Substitutions in a minibinder against a RiboL-PSP-HEPN domain-containing protein

The target is a RiboL-PSP-HEPN domain-containing protein from Bacteroidota.

Target sequence: MNNSNAQTYLDDCRDELAKVDLIIQAFGQFNDAVPFLTKYAIIKACGTIEQCFKTIIADHSSNGQSQQVKNYIDETVRKSSMNPNYSNICSLLKKFDGSWTTAFKNAVNAHTDKAQIETSLSSLNEERNKFAHGGQPSASFVNVQDYFTHARKIIDMLDTIIV

Starting binder: DNDDENIRRRLRKLLKALAALVKKYFKKSKPGKPVRKEFADILKDFDDDDDDDGDFFVILLEAKR

Predicted starting complex, target first:
């Protein structure tokens, strides 16, 4: 990836999900800790994708700018809360450059794994919203791992576009 | 998203519940079980300098400094 911070965030999440997998294998699928580990995995995976897309846009847009512009991007992008759904990603891109939005939509539509990427991103956001409101996940840990594997490809596309 | 404070609060409660469950697990297993380090790694980013309730894992496994 071109953005090293986003690469680090993705690698950290992959590695942490691998650790959760080892813990679940050791405890067994019916251990009382498994639902809690699954919730943790949901929040880690979804939060990682959010951190990545905000960081790619903010790092590029801040580069070479005045301290005042950097402060504005810090407050409006890095510090802001944005669920990493397709609509919010497109909305943020459009605020900076409409051509980024067009390129991103084209990249998603042309992707061999389009349907799986879209479903995985949507499912991950749904599970994150359930957690926020005290609900129980409908996804297994294996589902969450699969969602991250595919939904993170959104970040790969953004990294290619925003150069 | 308006949900960030709900997420932070619920995540903190989640990690405390995980700490309690791991403590019960390690009482039933021998010291040095490989999975103990993986739990410590997961929790250290949440409670890296604090010695409060998150310290169940720090007390059981290792200090994170």
């Amino acid at each position: 990836m071109n953005n090293s911070n986003a690469q680090t965030y993705l690698d950290d999440c992959r590695d942490e999900l691998a650790k959760v997998d080892l813990i679940i294998q050791a405890f067994g699928q019916f251990n009382d800790a498994v639902p809690f580990l699954t919730k943790y995995a949901i929040i880690k995976a979804c939060g990682t994708i959010e951190q990545c897309f905000k960081t790619i846009i903010a790092d590029h847009s801040s580069n070479g700018q005045s301290q005042q512009v950097k402060n504005y991007i810090d407050e409006t992008v890095r510090k802001s809360s944005m669920n990493p759904n397709y609509s919010n990603i497109c909305s943020l891109l459009k605020k900076f450059d409409g051509s980024w939005t067009t390129a991103f939509k084209n990249a998603v539509n042309a992707h061999t794994d389009k349907a799986q990427i879209e479903t995985s991103l949507s499912s991950l956001n749904e599970e994150r919203n359930k957690f926020a409101h005290g609900g129980q996940p409908s996804a297994s840990f294996v589902n969450v791992q699969d969602y991250f594997t595919h939904a993170r490809k959104i970040i790969d596309m953004l990294d290619t576009i925003i150069v | 998203d308006n949900d960030d404070e709900n997420i932070r609060r619920r995540l903190r409660k989640l990690l405390k519940a995980l700490a309690a469950l791991v403590k019960k697990y390690f009482k039933k297993s021998k010291p040095g079980k490989p999975v103990r380090k993986e739990f410590a790694d997961i929790l250290k980013d949440f409670d890296d300098d604090d010695d409060d309730d998150g310290d169940f894992f720090v007390i059981l496994l290792e200090a994170k400094r």

Every structure and outcome here is a computed prediction, with no experimental measurement behind it.

1. What does Leu14Asp + Leu18Tyr do in the binder's first helix? The mutant comes out behind in the prediction, with no reliable placement on the target. Leu14 originally lies against target Phe36, Lys39, Tyr40 and Phe131, and Leu18 against Leu37. Burying a charge among those rings is probably costly, though tyrosine's bulk may also matter.

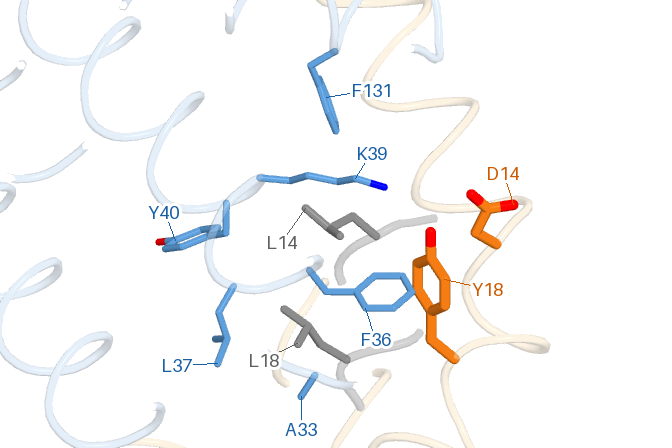
Leu14Asp + Leu18Tyr, overlaid on the earlier pose near target Phe36, Leu37, Tyr40 and Phe131, with old side chains gray, new ones orange and target residues blue. Only one of the repeated predictions is pictured each time, with dashes for its possible hydrogen bonds; only those that persist from model to model count as bonds in the text.

2. How does Phe39Ala fare in the second helix? It comes out about level with the current lead, still the starting design. The ring's contacts with target Ile23, Phe27 and Leu37 may be dispensable, but the mutant's pose is uncertain and the substitution is not kept.

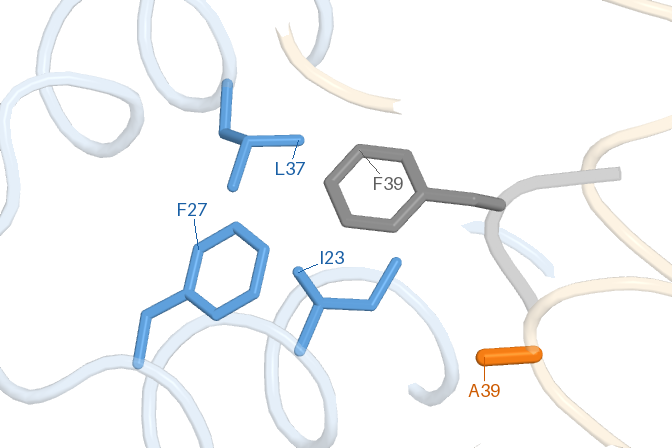
Phe39Ala, overlaid on the earlier pose beside target Ile23, Phe27 and Leu37.

3. What happens with Leu11Ile, in the first helix? The prediction puts it behind. Leu11 rests on target Phe131, and isoleucine, branching nearer the backbone, may fit less comfortably. No dependable pose confirms this.

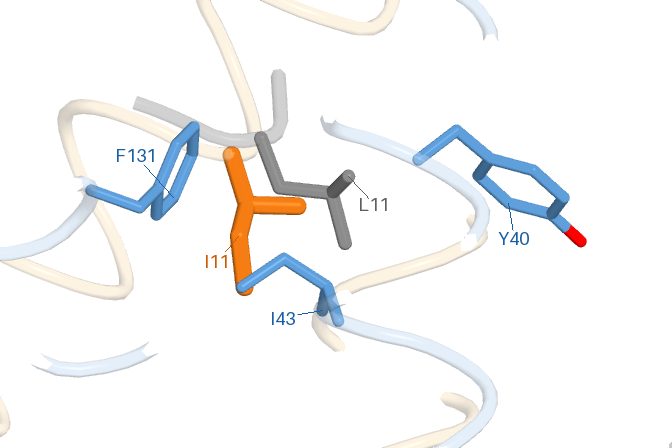
Leu11Ile near target Tyr40, Ile43 and Phe131.

4. And Asp3Met + Leu18Val, in the same helix? This pair also comes out behind, its placement unresolved. Methionine cannot keep Asp3's salt bridge to target Arg128, and valine has less reach toward target Leu37. Either could be responsible.

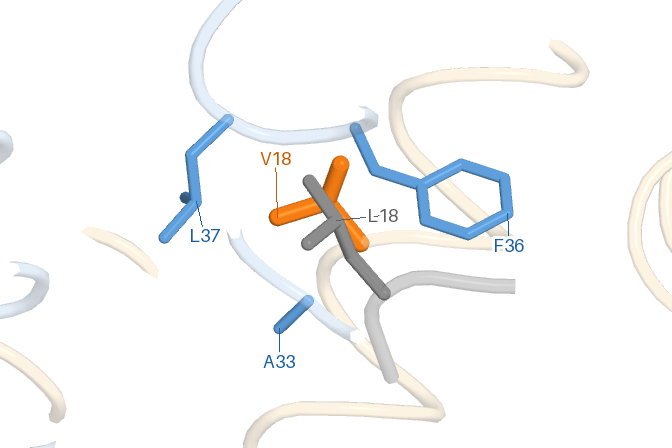
Leu18Val beside target Ala33, Phe36 and Leu37.

5. What does Arg10Phe + Phe39Ala bring, with one substitution in each helix? The mutant falls behind, without a trustworthy pose. First-helix Arg10 lies along target Phe131, Ala132 and Gly134 and hydrogen-bonds to the Ala132 backbone, which a phenyl ring cannot do. Since Phe39Ala alone was level, suspicion falls on Arg10Phe.

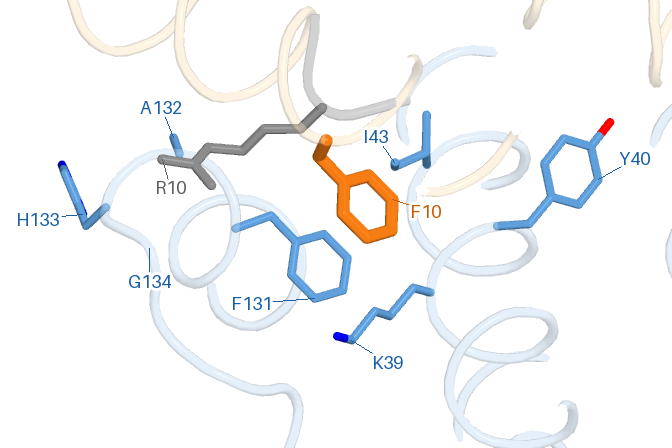
Arg10Phe near target Phe131, Ala132, His133 and Gly134.

6. Where does Asn6Tyr + Leu21Trp, in the first helix, land? It lands behind the current lead. Asn6 only grazes target Ala132, while Leu21 nestles against Asp32, Ala33 and Phe36. Tryptophan could crowd that patch, but the pose is uncertain and the two effects cannot be separated.

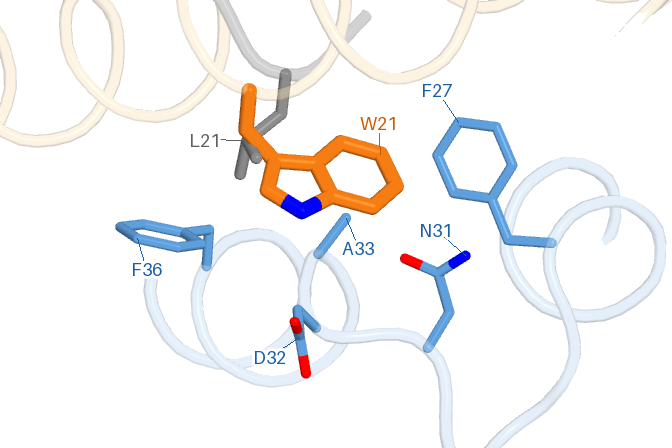
Leu21Trp beside target Asp32, Ala33 and Phe36.

7. What about Leu15Ala, midway along that helix? It comes out behind in the prediction. Leu15 touches target Tyr40, but with no reliable pose for the mutant, it is unclear whether that contact explains the result.

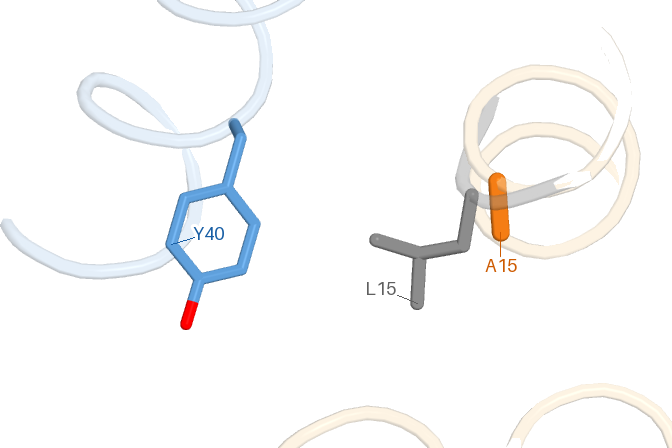
Leu15Ala next to target Tyr40.

8. How does Arg10His + Asp41Lys, spanning both helices, compare? The pair finishes behind and cannot be placed with confidence. Histidine may fall short of the target's Ala132 backbone, while lysine puts a positive charge where Asp41 forms a salt bridge with target Lys19.

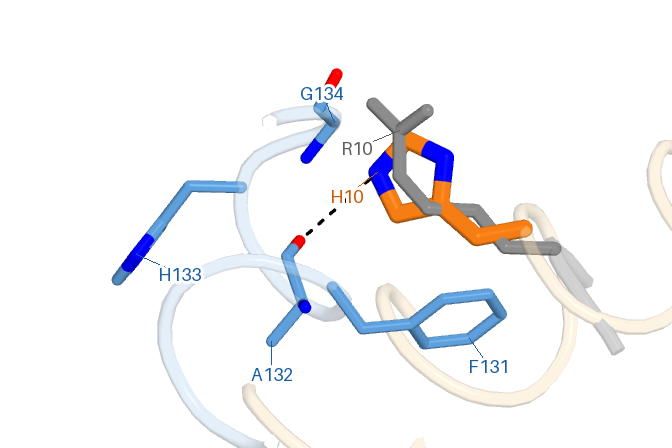
Arg10His near target Phe131, Ala132 and Gly134.

9. What comes of Asp4Glu, near the binder's N-terminus? The prediction is essentially unchanged, and Asp4 stays. Glutamate preserves the hydrogen bond to target Ser81 and the salt bridge to Arg128, so either acid seems to serve. It also approaches the like-charged target Glu50, and binder Val35 loses touch with target Ile23.

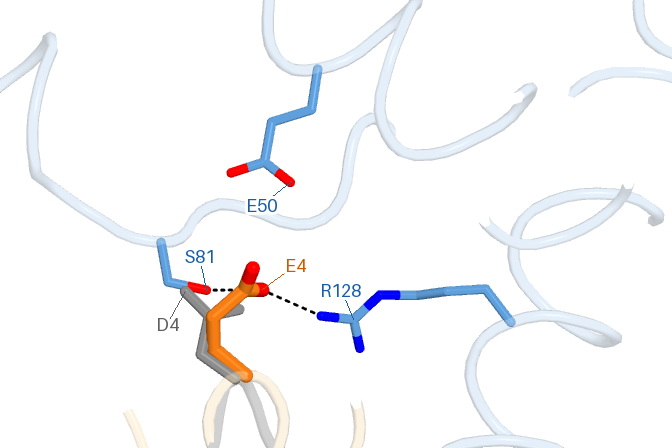
Asp4Glu among target Glu50, Ser81 and Arg128.

10. What is the effect of Glu38Tyr, in the second helix? It comes out roughly even and is not retained. Glu38 lies against target Lys19 and Ile23. An aromatic ring offers no evident gain there, and its placement is uncertain.

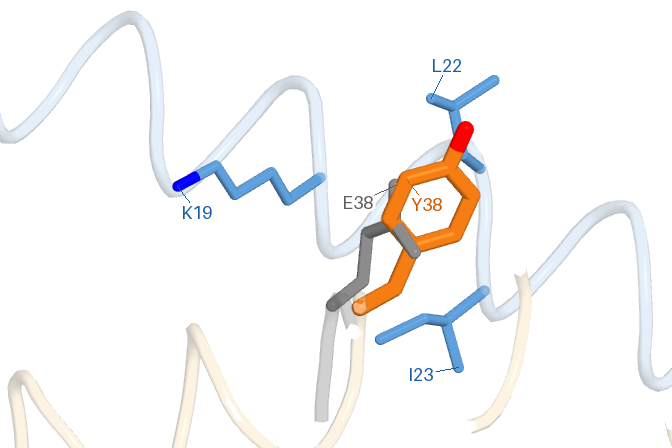
Glu38Tyr beside target Lys19, Leu22 and Ile23.

11. How does Asp3Ser + Arg10Ala do in the first helix? It comes out behind, with no firm pose. The binder gives up both the acid that pairs with target Arg128 and the side chain that bonds to target Ala132, and either loss could count.

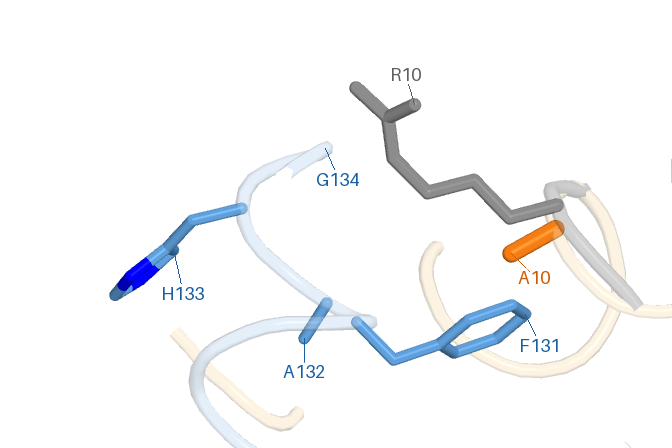
Arg10Ala near target Phe131, Ala132 and Gly134.

12. What follows from Glu38Ala, in the second helix? The mutant comes out far ahead in the prediction and becomes the current lead. Alanine still meets target Lys19 and Ile23. A small nonpolar group plausibly lets the helix settle there without burying an acid or accommodating tyrosine's bulk. Elsewhere, binder Asp45 moves away from the like charge of target Glu16, while binder Asp4 nears that of target Glu50.

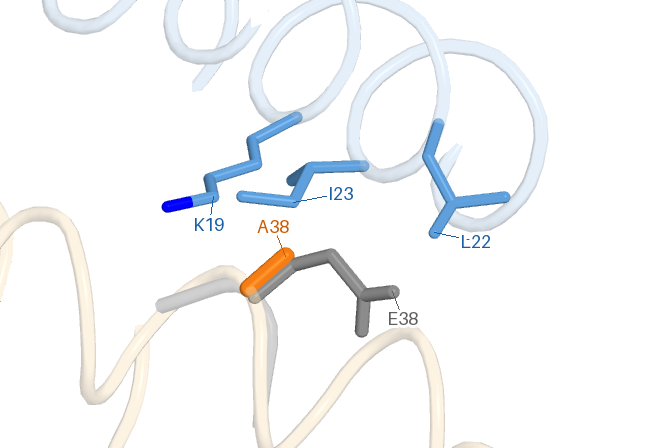
Glu38Ala beside target Lys19, Leu22 and Ile23.

13. Where does Ile7Ser, early in the first helix, leave the design? It leaves it far behind, and the pose becomes unreliable. Ile7 sits among target Ile43, Arg128, Phe131 and Ala132. Small, polar serine probably leaves this largely hydrophobic pocket unfilled.

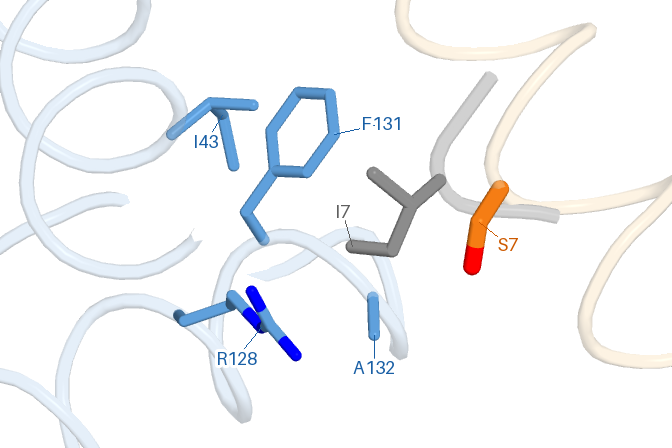
Ile7Ser among target Ile43, Arg128, Phe131 and Ala132.

14. And Leu14Val, further along that helix? It comes out ahead and is carried forward with Ala38. Valine keeps target Phe36, Lys39 and Phe131 but releases Tyr40, which binder Leu11 now reaches. Binder Tyr25 gains a hydrogen bond to target Asn31, while binder Val35 leaves target Ala26. A compact side chain that stays nonpolar, unlike the earlier aspartate, seems to suit this site.

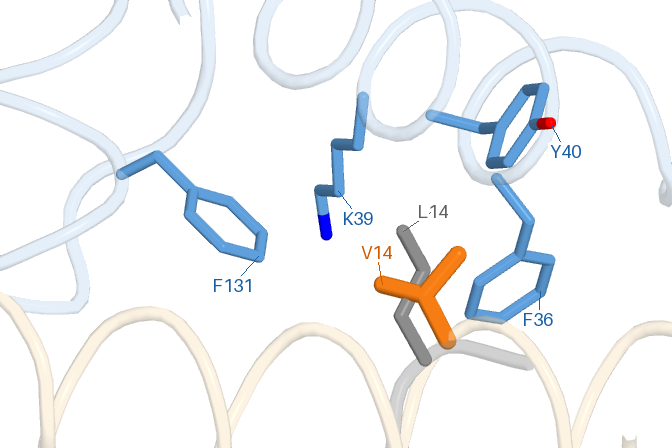
Leu14Val among target Phe36, Lys39, Tyr40 and Phe131.

15. What does Leu18Ala do one turn later? The prediction places it far behind. In the current lead, Leu18 presses against target Phe36 and Leu37, whereas alanine only brushes Phe36. Binder Arg10 also loses target Ala132 and Gly134, suggesting that the helix shifts, and new contacts from binder Asn6 and Leu11 do not appear to compensate.

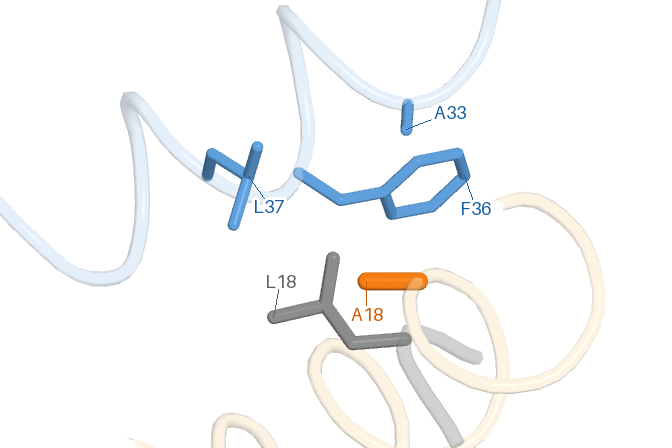
Leu18Ala beside target Ala33, Phe36 and Leu37.

16. How does Asp41Lys fare alone, in the second helix? It comes out behind. Lysine finds a salt bridge with target Asp12 and touches Glu16, but it remains against Lys19, which the aspartate paired with. Trading that attraction for neighbouring positive charges probably outweighs the new bridge.

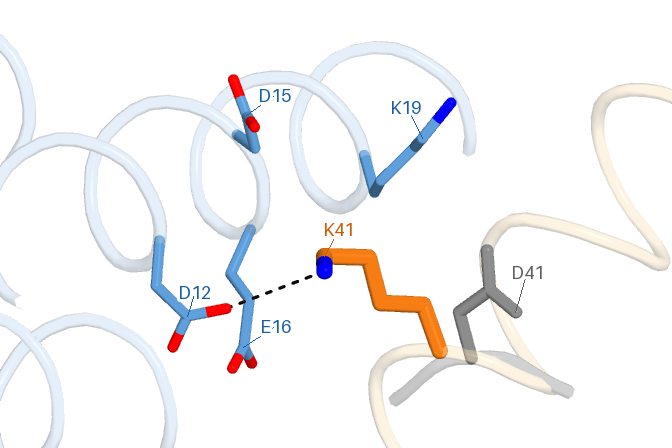
Asp41Lys near target Asp12, Glu16 and Lys19.

17. What results from Arg10Met + Tyr25Ser, toward opposite ends of the first helix? The mutant ends up behind. Methionine still covers target Phe131 and Ala132 but loses Gly134 and the backbone hydrogen bond. Serine scarcely reaches target Phe27 and Asn31, and Tyr25's hydrogen bond to Asn31 is gone. Both losses may contribute.

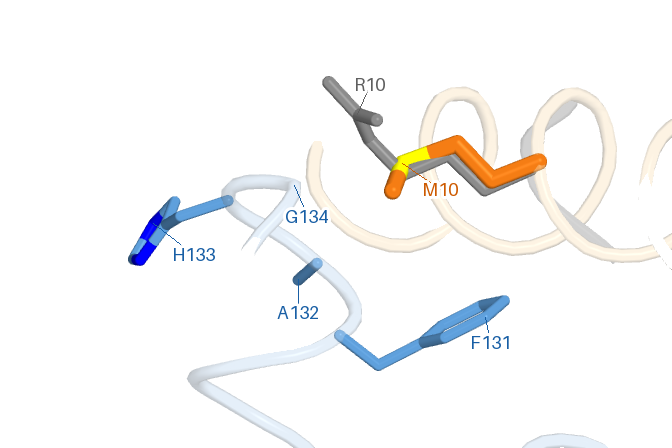
Arg10Met near target Phe131, Ala132 and Gly134.

18. How does Leu15Gln + Phe39Ala, one in each helix, turn out? It comes out ahead, and both substitutions are kept. Gln15 gives up target Tyr40 and finds no lasting partner, while Ala39 retains target Ile23 but releases Phe27. Binder Phe26 now meets Phe27, and binder Leu11 and Val35 gain target Ile43 and Ala26 respectively, although Tyr25 loses its hydrogen bond. This repacking may explain the gain, but neither substitution was tested alone on this background. The contacts do not explain why position 15 fared differently with alanine.

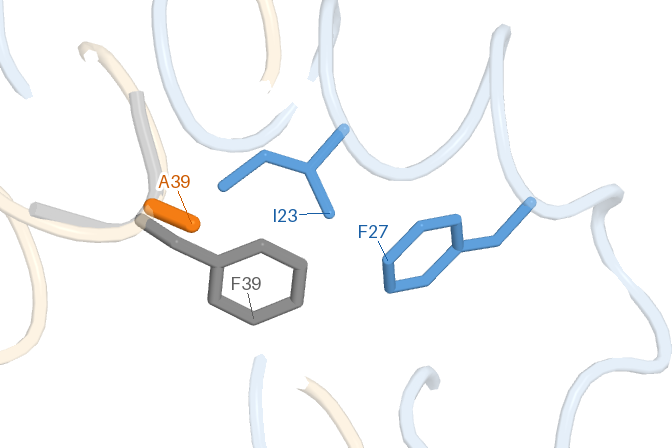
Phe39Ala beside target Ile23 and Phe27.

The best design overall carries Leu14Val + Leu15Gln + Glu38Ala + Phe39Ala. It comes out far ahead of the start in the prediction, with a confidently modelled interface.

Final binder: DNDDENIRRRLRKVQKALAALVKKYFKKSKPGKPVRKAAADILKDFDDDDDDDGDFFVILLEAKR

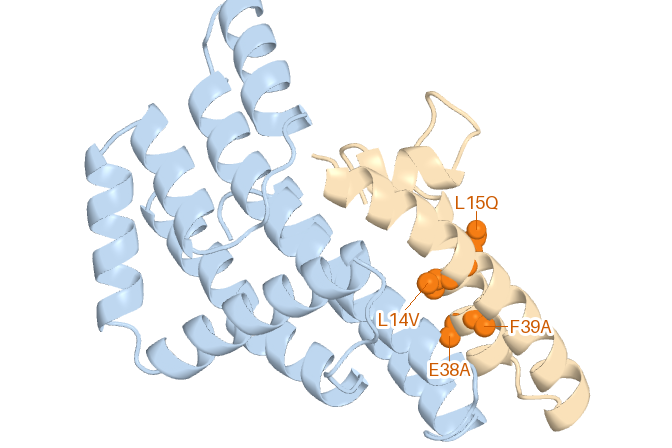
The final complex, with the target pale blue, the binder pale orange and the side chains that differ from the start as orange spheres.

What, then, does this target want? The predictions favor a hydrophobic stripe along the binder's first helix: Ile7 and Leu11 against target Ile43 and Phe131, a compact Val14 against Phe36 and Phe131, and a full-length Leu18 on Phe36 and Leu37. Leu21, Tyr25 and Phe26 extend the stripe toward target Ala33 and Phe27. In the second helix, they favor a small Ala38 facing target Lys19 and Ile23, and accommodate alanine at 39.

Around this core, the predictions favor binder acids at 3 and 4 for target Arg128, an acid at 41 for target Lys19, and Arg10 for the target's Ala132 backbone, although positions 3 and 10 were only changed alongside others. They count most strongly against shrinking binder Ile7 or Leu18, and also against isoleucine at 11, lysine at 41 and, less certainly, a charge at 14 or a bulky ring at 21.